The binder covered a patch of helices and neighbouring loops on protein-glutamate methylesterase from Sulfurimonas, where hydrophobic side chains lay among charged ones. The target sequence, possibly a single domain of the enzyme, was: MLENSQLERVILIGASTGGPGQIEKIIKALPKLKHTTIIIAQHMALDFIASFVKRLGEHSSNSIHIIENALRLRAGEIYICQGITTIHSTNVGLEFHLTCSKEYKYNPDINALFSSFAPFVKSYKTLGIILTGIGDDGVSGCKELSLMGARTITQTQESAIVDGMPLRARQSIESIEIDDTNGIKNKIMEFCN

The starting nanobody (VHH) was: QVQLQESGGGLVQAGDSLRLSCAASGRTSSIEVYGWFRQAPGKEREFVAGIYRRVDTTHYADFVKGRFTISRDNVKNTVYLQMNSLKPEDTAVYYCAADALGFVEDFSDVYDYWGQGTQVTVSS

The two are predicted to dock like this:
């Protein structure tokens, strides 16, 4: 099955330290997705990704998938990165590619994921989200999404467990929206309509 | 890959203080969150407090806020629970836990590594 629903909207979420609990609150609140996919790059050691996905799935109305090489990006699904992940077009839609390239600093690398989607922002309504974390991964990729016309959101200082990535996003991305975790959850739900 | 050992439990009177310690060994750099849990006889294990290894963010169960304090020493790979103003209802086996996933709030019971527990008994 090449598609089960037409993909219209893509949400990309990047997080580091403090991210799992916030991601879980977001996923728990979602109704069954139809024309939207959500792709999550959470900094996490590879051997813990399966446990992360299992826990997110316990209270989710949506199936949650670990990304594997050449997996098709399908509407109505939630995907969790497990390595350096980029998105590419094919004859029949979009698919994920995993790489071992040394050019990326993180695994998963949030910038790599976000930047790879930039060419597709004009074809799909796109929301880029930077949540809590140490450092600045994801900020440059999120800026690329914003420059291509994607909506972007990051956290307030008060709602971030670690205000490294959100602070850098607020400083670097002129049009970025700022909200607390509950507000971001609500904006995701509105975006999925 | 991570081992946890609790110490500091014992028998005390209501109103007393105790400090629990938990020494972590093995692959300690993979830990994102330390937690303390407790289990009283006939009850389910419940979350007490959690702390991130890499930042000073903490969380407490509603029943212990103001009386207990979680802290850590990353050089010693040790997490502590300072328990003040103890009550008989605090009587339980206290468990140290460590988690690579980093959930602290509603789902803090999904921890990868657990200690054997230390008994705390508070007499009236």
């Amino acid at each position: 099955m090449l598609e089960n629903s037409q993909l219209e909207r893509v949400i990309l979420i990047g997080a580091s330290t403090g991210g799992p609990g916030q991601i879980e609150k977001i996923i728990k609140a979602l109704p069954k997705l139809k024309h939207t996919t959500i792709i999550i790059a959470q900094h996490m050691a590879l051997d813990f990704i399966a446990s992360f996905v299992k826990r997110l799935g316990e209270h989710s109305s949506n199936s949650i998938h670990i990304i594997e090489n050449a997996l098709r990006l399908r509407a109505g699904e939630i995907y969790i990165c497990q390595g350096i992940t980029t998105i590419h077009s094919t004859n029949v839609g979009l698919e994920f590619h995993l790489t071992c390239s040394k050019e990326y600093k993180y695994n998963p690398d949030i910038n790599a994921l976000f930047s790879s989607f930039a060419p597709f922002v004009k074809s799909y309504k796109t929301l880029g989200i930077i949540l809590t974390g140490i450092g600045d991964d994801g900020v440059s990729g999120c800026k690329e999404l914003s420059l291509m016309g994607a909506r972007t959101i990051t956290q307030t200082q008060e709602s971030a467990i670690v205000d490294g990535m959100p602070l850098r996003a607020r400083q670097s991305i002129e049009s970025i929206e700022i909200d607390d975790t509950n507000g971001i959850k609500n904006k995701i739900m509105e975006f999925c309509n | 890959q991570v081992q946890l050992q609790e110490s500091g439990g014992g028998l005390v009177q209501a109103g007393d203080s105790l400090r629990l310690s938990c020494a972590a060994s093995g692959r300690t750099s993979s830990i994102e969150v330390y937690g303390w849990f407790r289990q009283a006889p006939g009850k389910e294990r419940e979350f007490v407090a959690g702390i991130y290894r890499r930042v000073d963010t903490t969380h407490y169960a509603d029943f212990v806020k103001g009386r207990f304090t979680i802290s850590r020493d990353n050089v010693k790979n040790t997490v502590y629970l300072q328990m003040n103003s103890l009550k008989p209802e605090d009587t339980a086996v206290y468990y140290c836990a460590a988690d690579a996933l980093g959930f602290v709030e509603d789902f803090s019971d999904v921890y990868d590594y657990w200690g054997q527990g230390t008994q705390v008994t508070v007499s009236s």

Residues are numbered sequentially along each chain, not by an antibody scheme. All structures and binding outcomes here were predicted rather than measured.

At the start, CDR1 touched target D47 and F48, while CDR2 lay against target loop residues T17, G18, I134, I161 and V162. CDR3 covered the helical part, including target P20, F48, F52 and R55, and reached M44 in a loop. Each round mutated the nanobody's parent sequence, meaning the best design so far, and was judged against it.

Round 1, S30G/L101I, was predicted to be harmless. In CDR1, glycine gave up most of serine's contact with target F48. In CDR3, isoleucine kept leucine's contacts with target M44, S51 and F52 and traded F48 for P20. One aliphatic side chain apparently stood in for another, but without a gain the parent stayed.

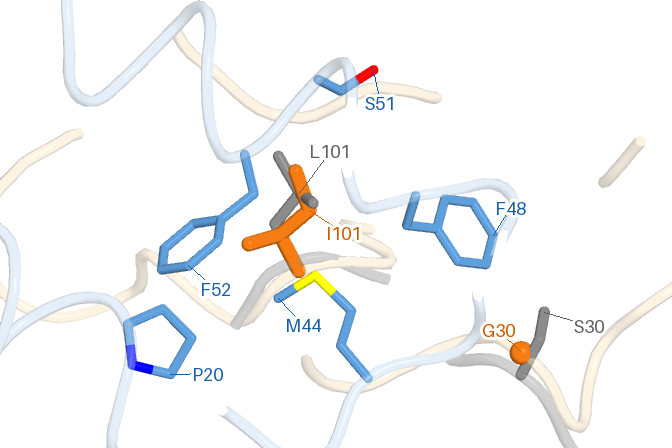
L101I and S30G are shown near target P20, M44, F48, S51 and F52, with old side chains gray, new ones orange and target residues blue. In every panel, a dashed line is a polar contact in that particular model; the description keeps to bonds found in a majority of the models.

In round 2, L101F/D109V was predicted to be harmful. Phenylalanine also traded target F48 for P20 and additionally reached R55. Binder D109 had only grazed target R55, valine made no lasting contact, and binder D99 gained a salt bridge to that arginine. The contacts did not explain the decline, which could have come from either mutation.

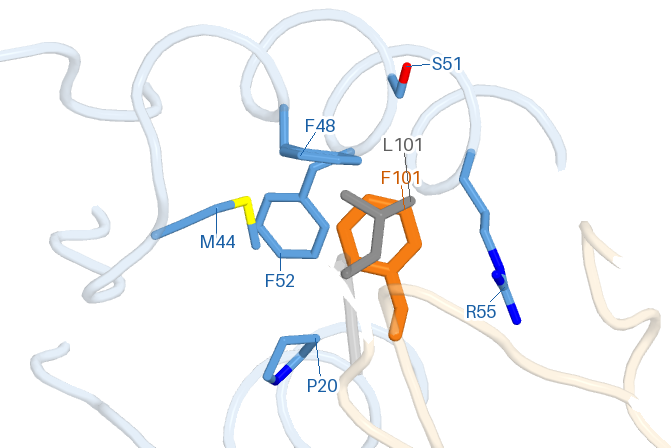
L101F is shown with target P20, M44, F48, S51, F52 and R55.

Round 3 tried F103H/D109A, and the prediction was that it would be very harmful. Binder F103, in CDR3, had lain against target P20, G21, E24, F52 and R55, whereas the variant could not be placed reliably. Histidine is smaller and more polar and may have covered that surface poorly, though the loss of D109 could have contributed.

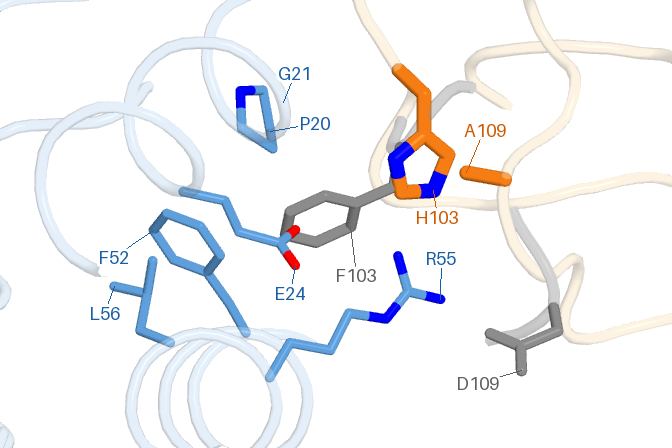
F103H and D109A are shown with target P20, G21, E24, F52, R55 and L56.

T57V/F103R, in round 4, was predicted to be harmful. Binder T57, in CDR2, had touched target I161, but this variant's binding position was also uncertain, leaving no new contacts to read. Arginine would have replaced a hydrophobic ring with a positive charge near target R55, a plausible but untested explanation.

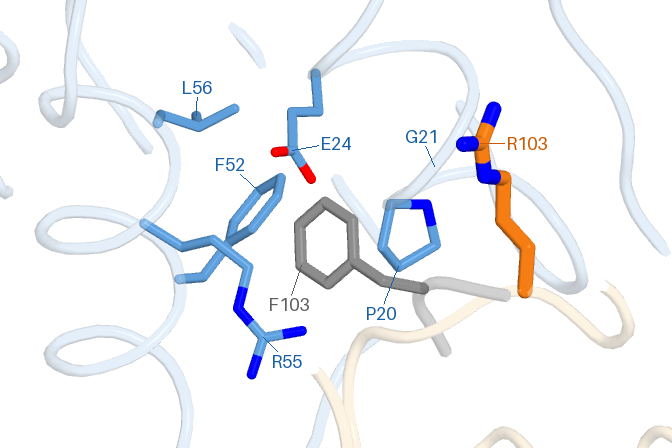
F103R is shown with target P20, G21, E24, F52, R55 and L56.

Round 5 made the single mutation R54D, which was predicted to be harmful. The CDR2 arginine had rested against target I134, and aspartate hardly reached it. A short, charged side chain probably could not replace the nonpolar stretch of arginine against isoleucine.

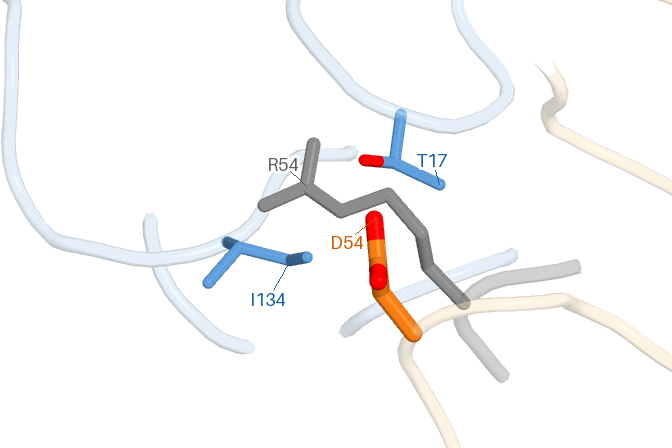
R54D is shown beside target T17 and I134.

For V55G/T57N in round 6, the predicted effect was harmful. Binder V55 and T57 had met target V162 and I161 respectively, and the variant had no dependable placement. Removing one side chain and making the other more polar likely left these hydrophobic loop residues poorly covered.

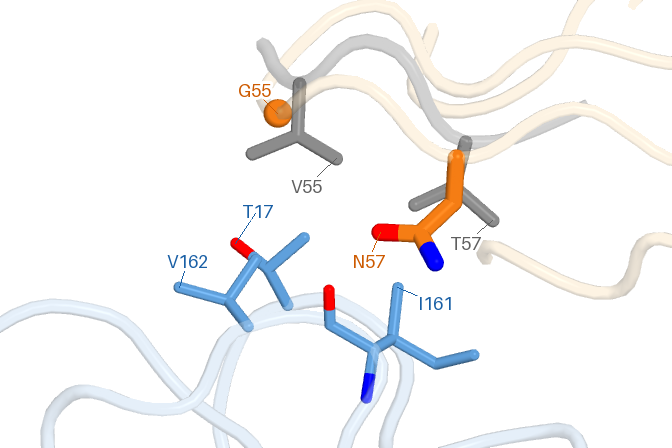
T57N and V55G are shown with target T17, I161 and V162.

Round 7 tested T57V alone, and it was predicted to be helpful. Valine touched target I161 just as threonine had. The two have nearly the same shape, so replacing a hydroxyl with a methyl probably gave the isoleucine a better-matched neighbour. This also pointed to F103R as the liability in round 4. T57V entered the parent sequence.

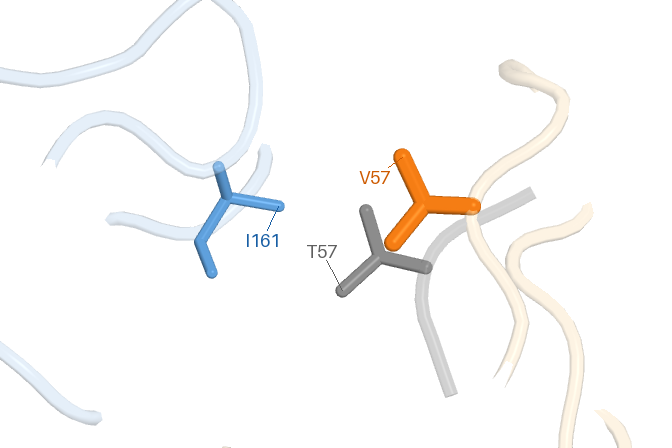
T57V is shown against target I161.

L101V/V104N followed in round 8 and was predicted to be helpful. In the parent, binder L101 touched target M44, F48 and S51; valine touched P20, M44 and F52 instead. Position 104, also in CDR3, made no persistent target contact before or after. Binder F103 lost a contact with target L56, and binder E105 came close to the like-charged target E24. The compact valine may have seated the loop better, but an indirect effect of asparagine was also possible. Both mutations were carried forward.

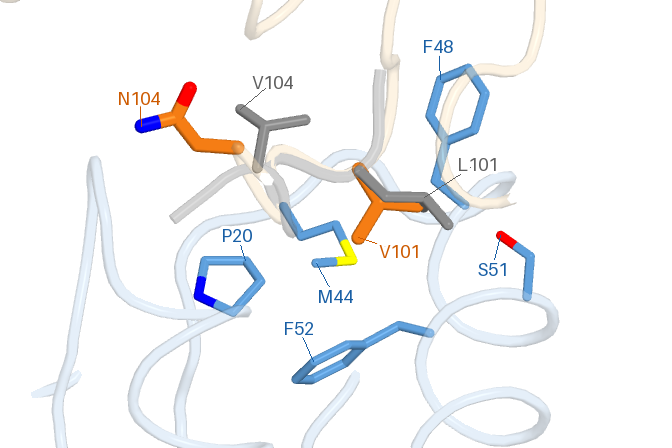
L101V and V104N are shown with target P20, M44, F48, S51 and F52.

In round 9, Y52L/F103V was predicted to be strongly harmful. Binder Y52, in CDR2, had covered target T17, G18 and I161, while F103 covered target P20, E24, F52 and R55. No trustworthy complex emerged without the two rings. Both replacements were hydrophobic, suggesting that size or aromatic shape mattered at one or both sites.

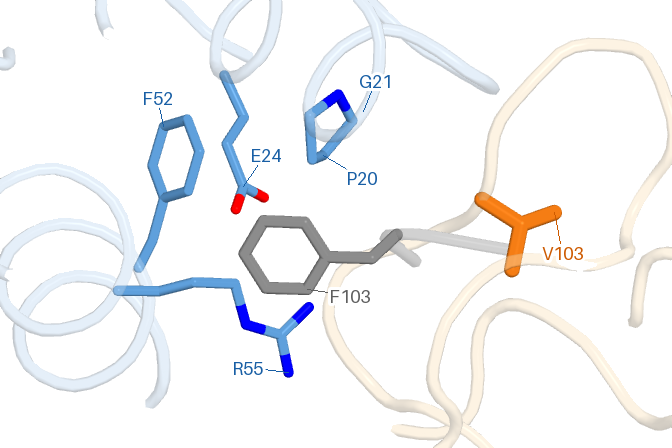
F103V is shown with target P20, G21, E24, F52 and R55.

Round 10 combined R54Y/V101F, a pair predicted to be very harmful. Binder R54 had hydrogen-bonded to target T17 and touched I134, whereas tyrosine held no stable contact. Phenylalanine at 101 lost target P20, kept M44 and F52, and added F48, S51 and R55.

The changes spread further. Binder Y52 lost target T17, binder E32 gained a hydrogen bond to the target G18 backbone, and binder E105 left target E24. Binder D99 and D112 replaced D109 as salt-bridge partners of target R55. The bulky rings may have displaced the loops, although their separate effects were unresolved.

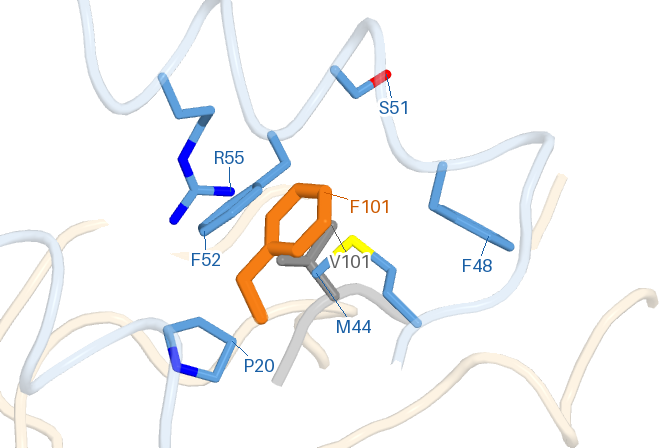
V101F is shown with target P20, M44, F48, S51, F52 and R55.

S30T/R54I, in round 11, was predicted to be harmless. Threonine preserved serine's contact with target F48. Isoleucine lost the hydrogen bond to target T17 but touched both T17 and I134. Together with the aspartate and tyrosine variants, this suggested that staying against I134 mattered more than positive charge. The parent was retained.

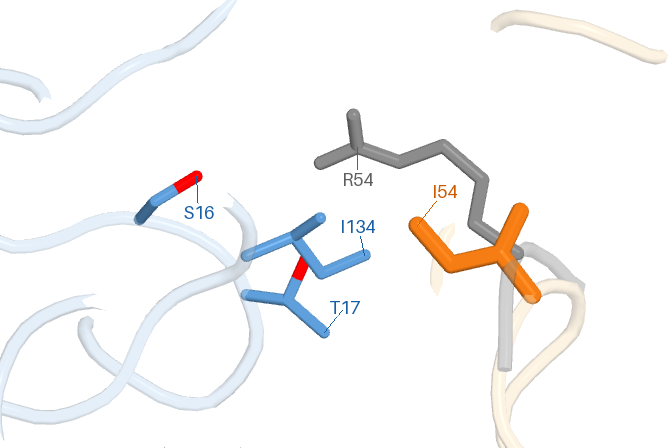
R54I is shown with target S16, T17 and I134.

Round 12 introduced A100V/V110Y in CDR3, with an effect predicted to be helpful. Valine at 100, like alanine, lay against target F48. Tyrosine kept position 110's contact with target R55 and extended to E24, touching it and forming a hydrogen bond. Binder D109 also gained a backbone hydrogen bond with target R55. A ring tipped with a hydroxyl seemed well suited to this charged pair, though the larger side chain at 100 may have contributed. Both mutations joined the parent sequence.

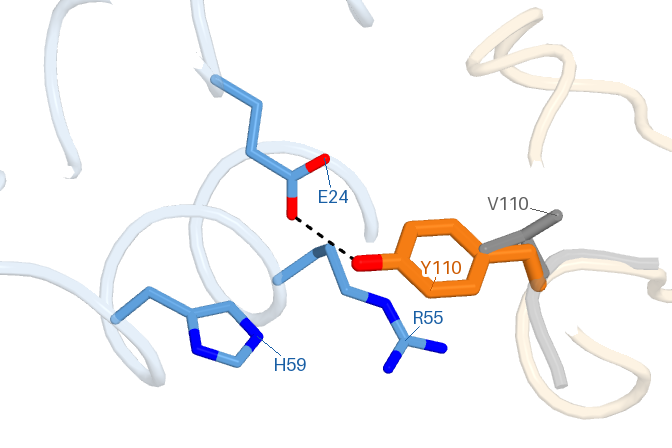
V110Y is shown with target E24, R55 and H59.

The round 13 pair, Y52Q/D109K, was predicted to be severely harmful. It removed the ring lying on target T17, G18 and I161, along with the aspartate that formed a salt bridge to target R55. The variant could not be positioned with confidence. Lysine might have repelled the arginine, and glutamine might have covered the loops poorly.

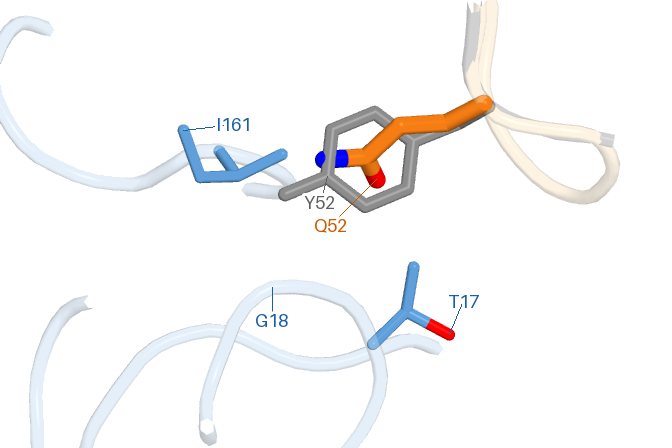
Y52Q is shown with target T17, G18 and I161, with the variant laid onto the earlier design's pose.

In round 14, S30V/V100P was predicted to be harmless. Both new residues touched target F48, as their predecessors had, although binder R27 lost its contact with that ring. The area around F48 appeared to accept various small side chains. The parent was unchanged.

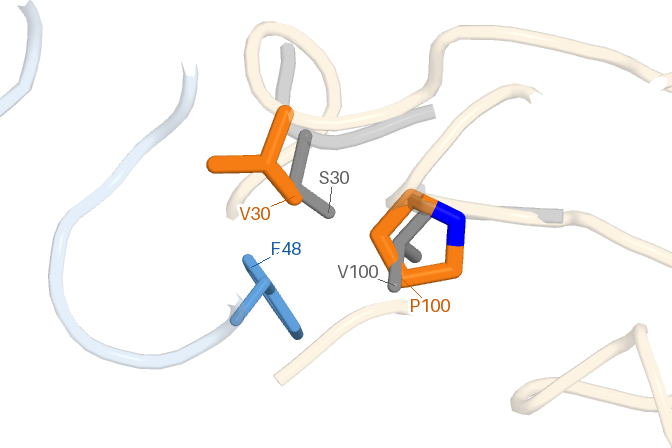
S30V and V100P are shown beside target F48.

Round 15, S30G/F103E, was predicted to be very harmful. Binder S30 had touched target F48 and F103 had covered target P20, E24, F52 and R55, but the variant had no reliable binding position. Because S30G was tolerated in round 1, glutamate was the likelier cause, putting negative charge on a partly hydrophobic surface beside target E24.

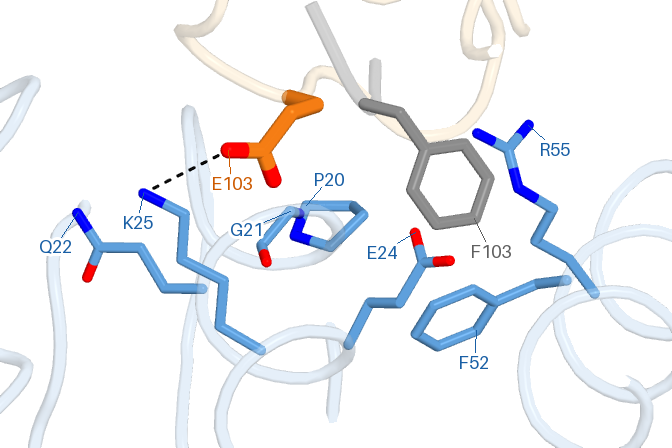
F103E is shown with target P20, G21, Q22, E24, K25, F52 and R55.

The best design came from round 12 and carried T57V/A100V/L101V/V104N/V110Y. It was predicted to bind far better than the start, with a confidently modelled interface. Its sequence was: QVQLQESGGGLVQAGDSLRLSCAASGRTSSIEVYGWFRQAPGKEREFVAGIYRRVDVTHYADFVKGRFTISRDNVKNTVYLQMNSLKPEDTAVYYCAADVVGFNEDFSDYYDYWGQGTQVTVSS

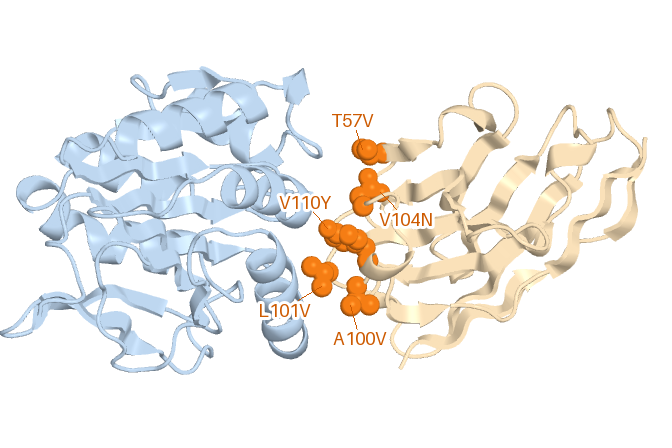
The whole final complex is shown with the target pale blue, the binder pale orange and side chains that differ from the start as orange spheres.

The predictions favored phenylalanine at binder 103, over target P20, E24, F52 and R55; every variant replacing it fared worse, though each carried a second mutation. Beside it, they favored a compact aliphatic residue at 101 against target M44 and F52, together with N104. Binder Y110 and D109 suited the charged edge at target E24 and R55. Across the target loops, the favored CDR2 kept Y52 over T17 and G18, arginine or isoleucine at 54 against I134, and valines at 55 and 57 against V162 and I161. Of these, only V57 was shown to be a gain on its own.

Binder positions 30 and 100 tolerated several small residues near target F48. The predictions argued against aspartate at 54 and, on evidence from paired mutations, against replacing Y52 or F103, putting rings at 54 or 101, stripping nonpolar surface from 55 and 57, or reversing the charge at 109.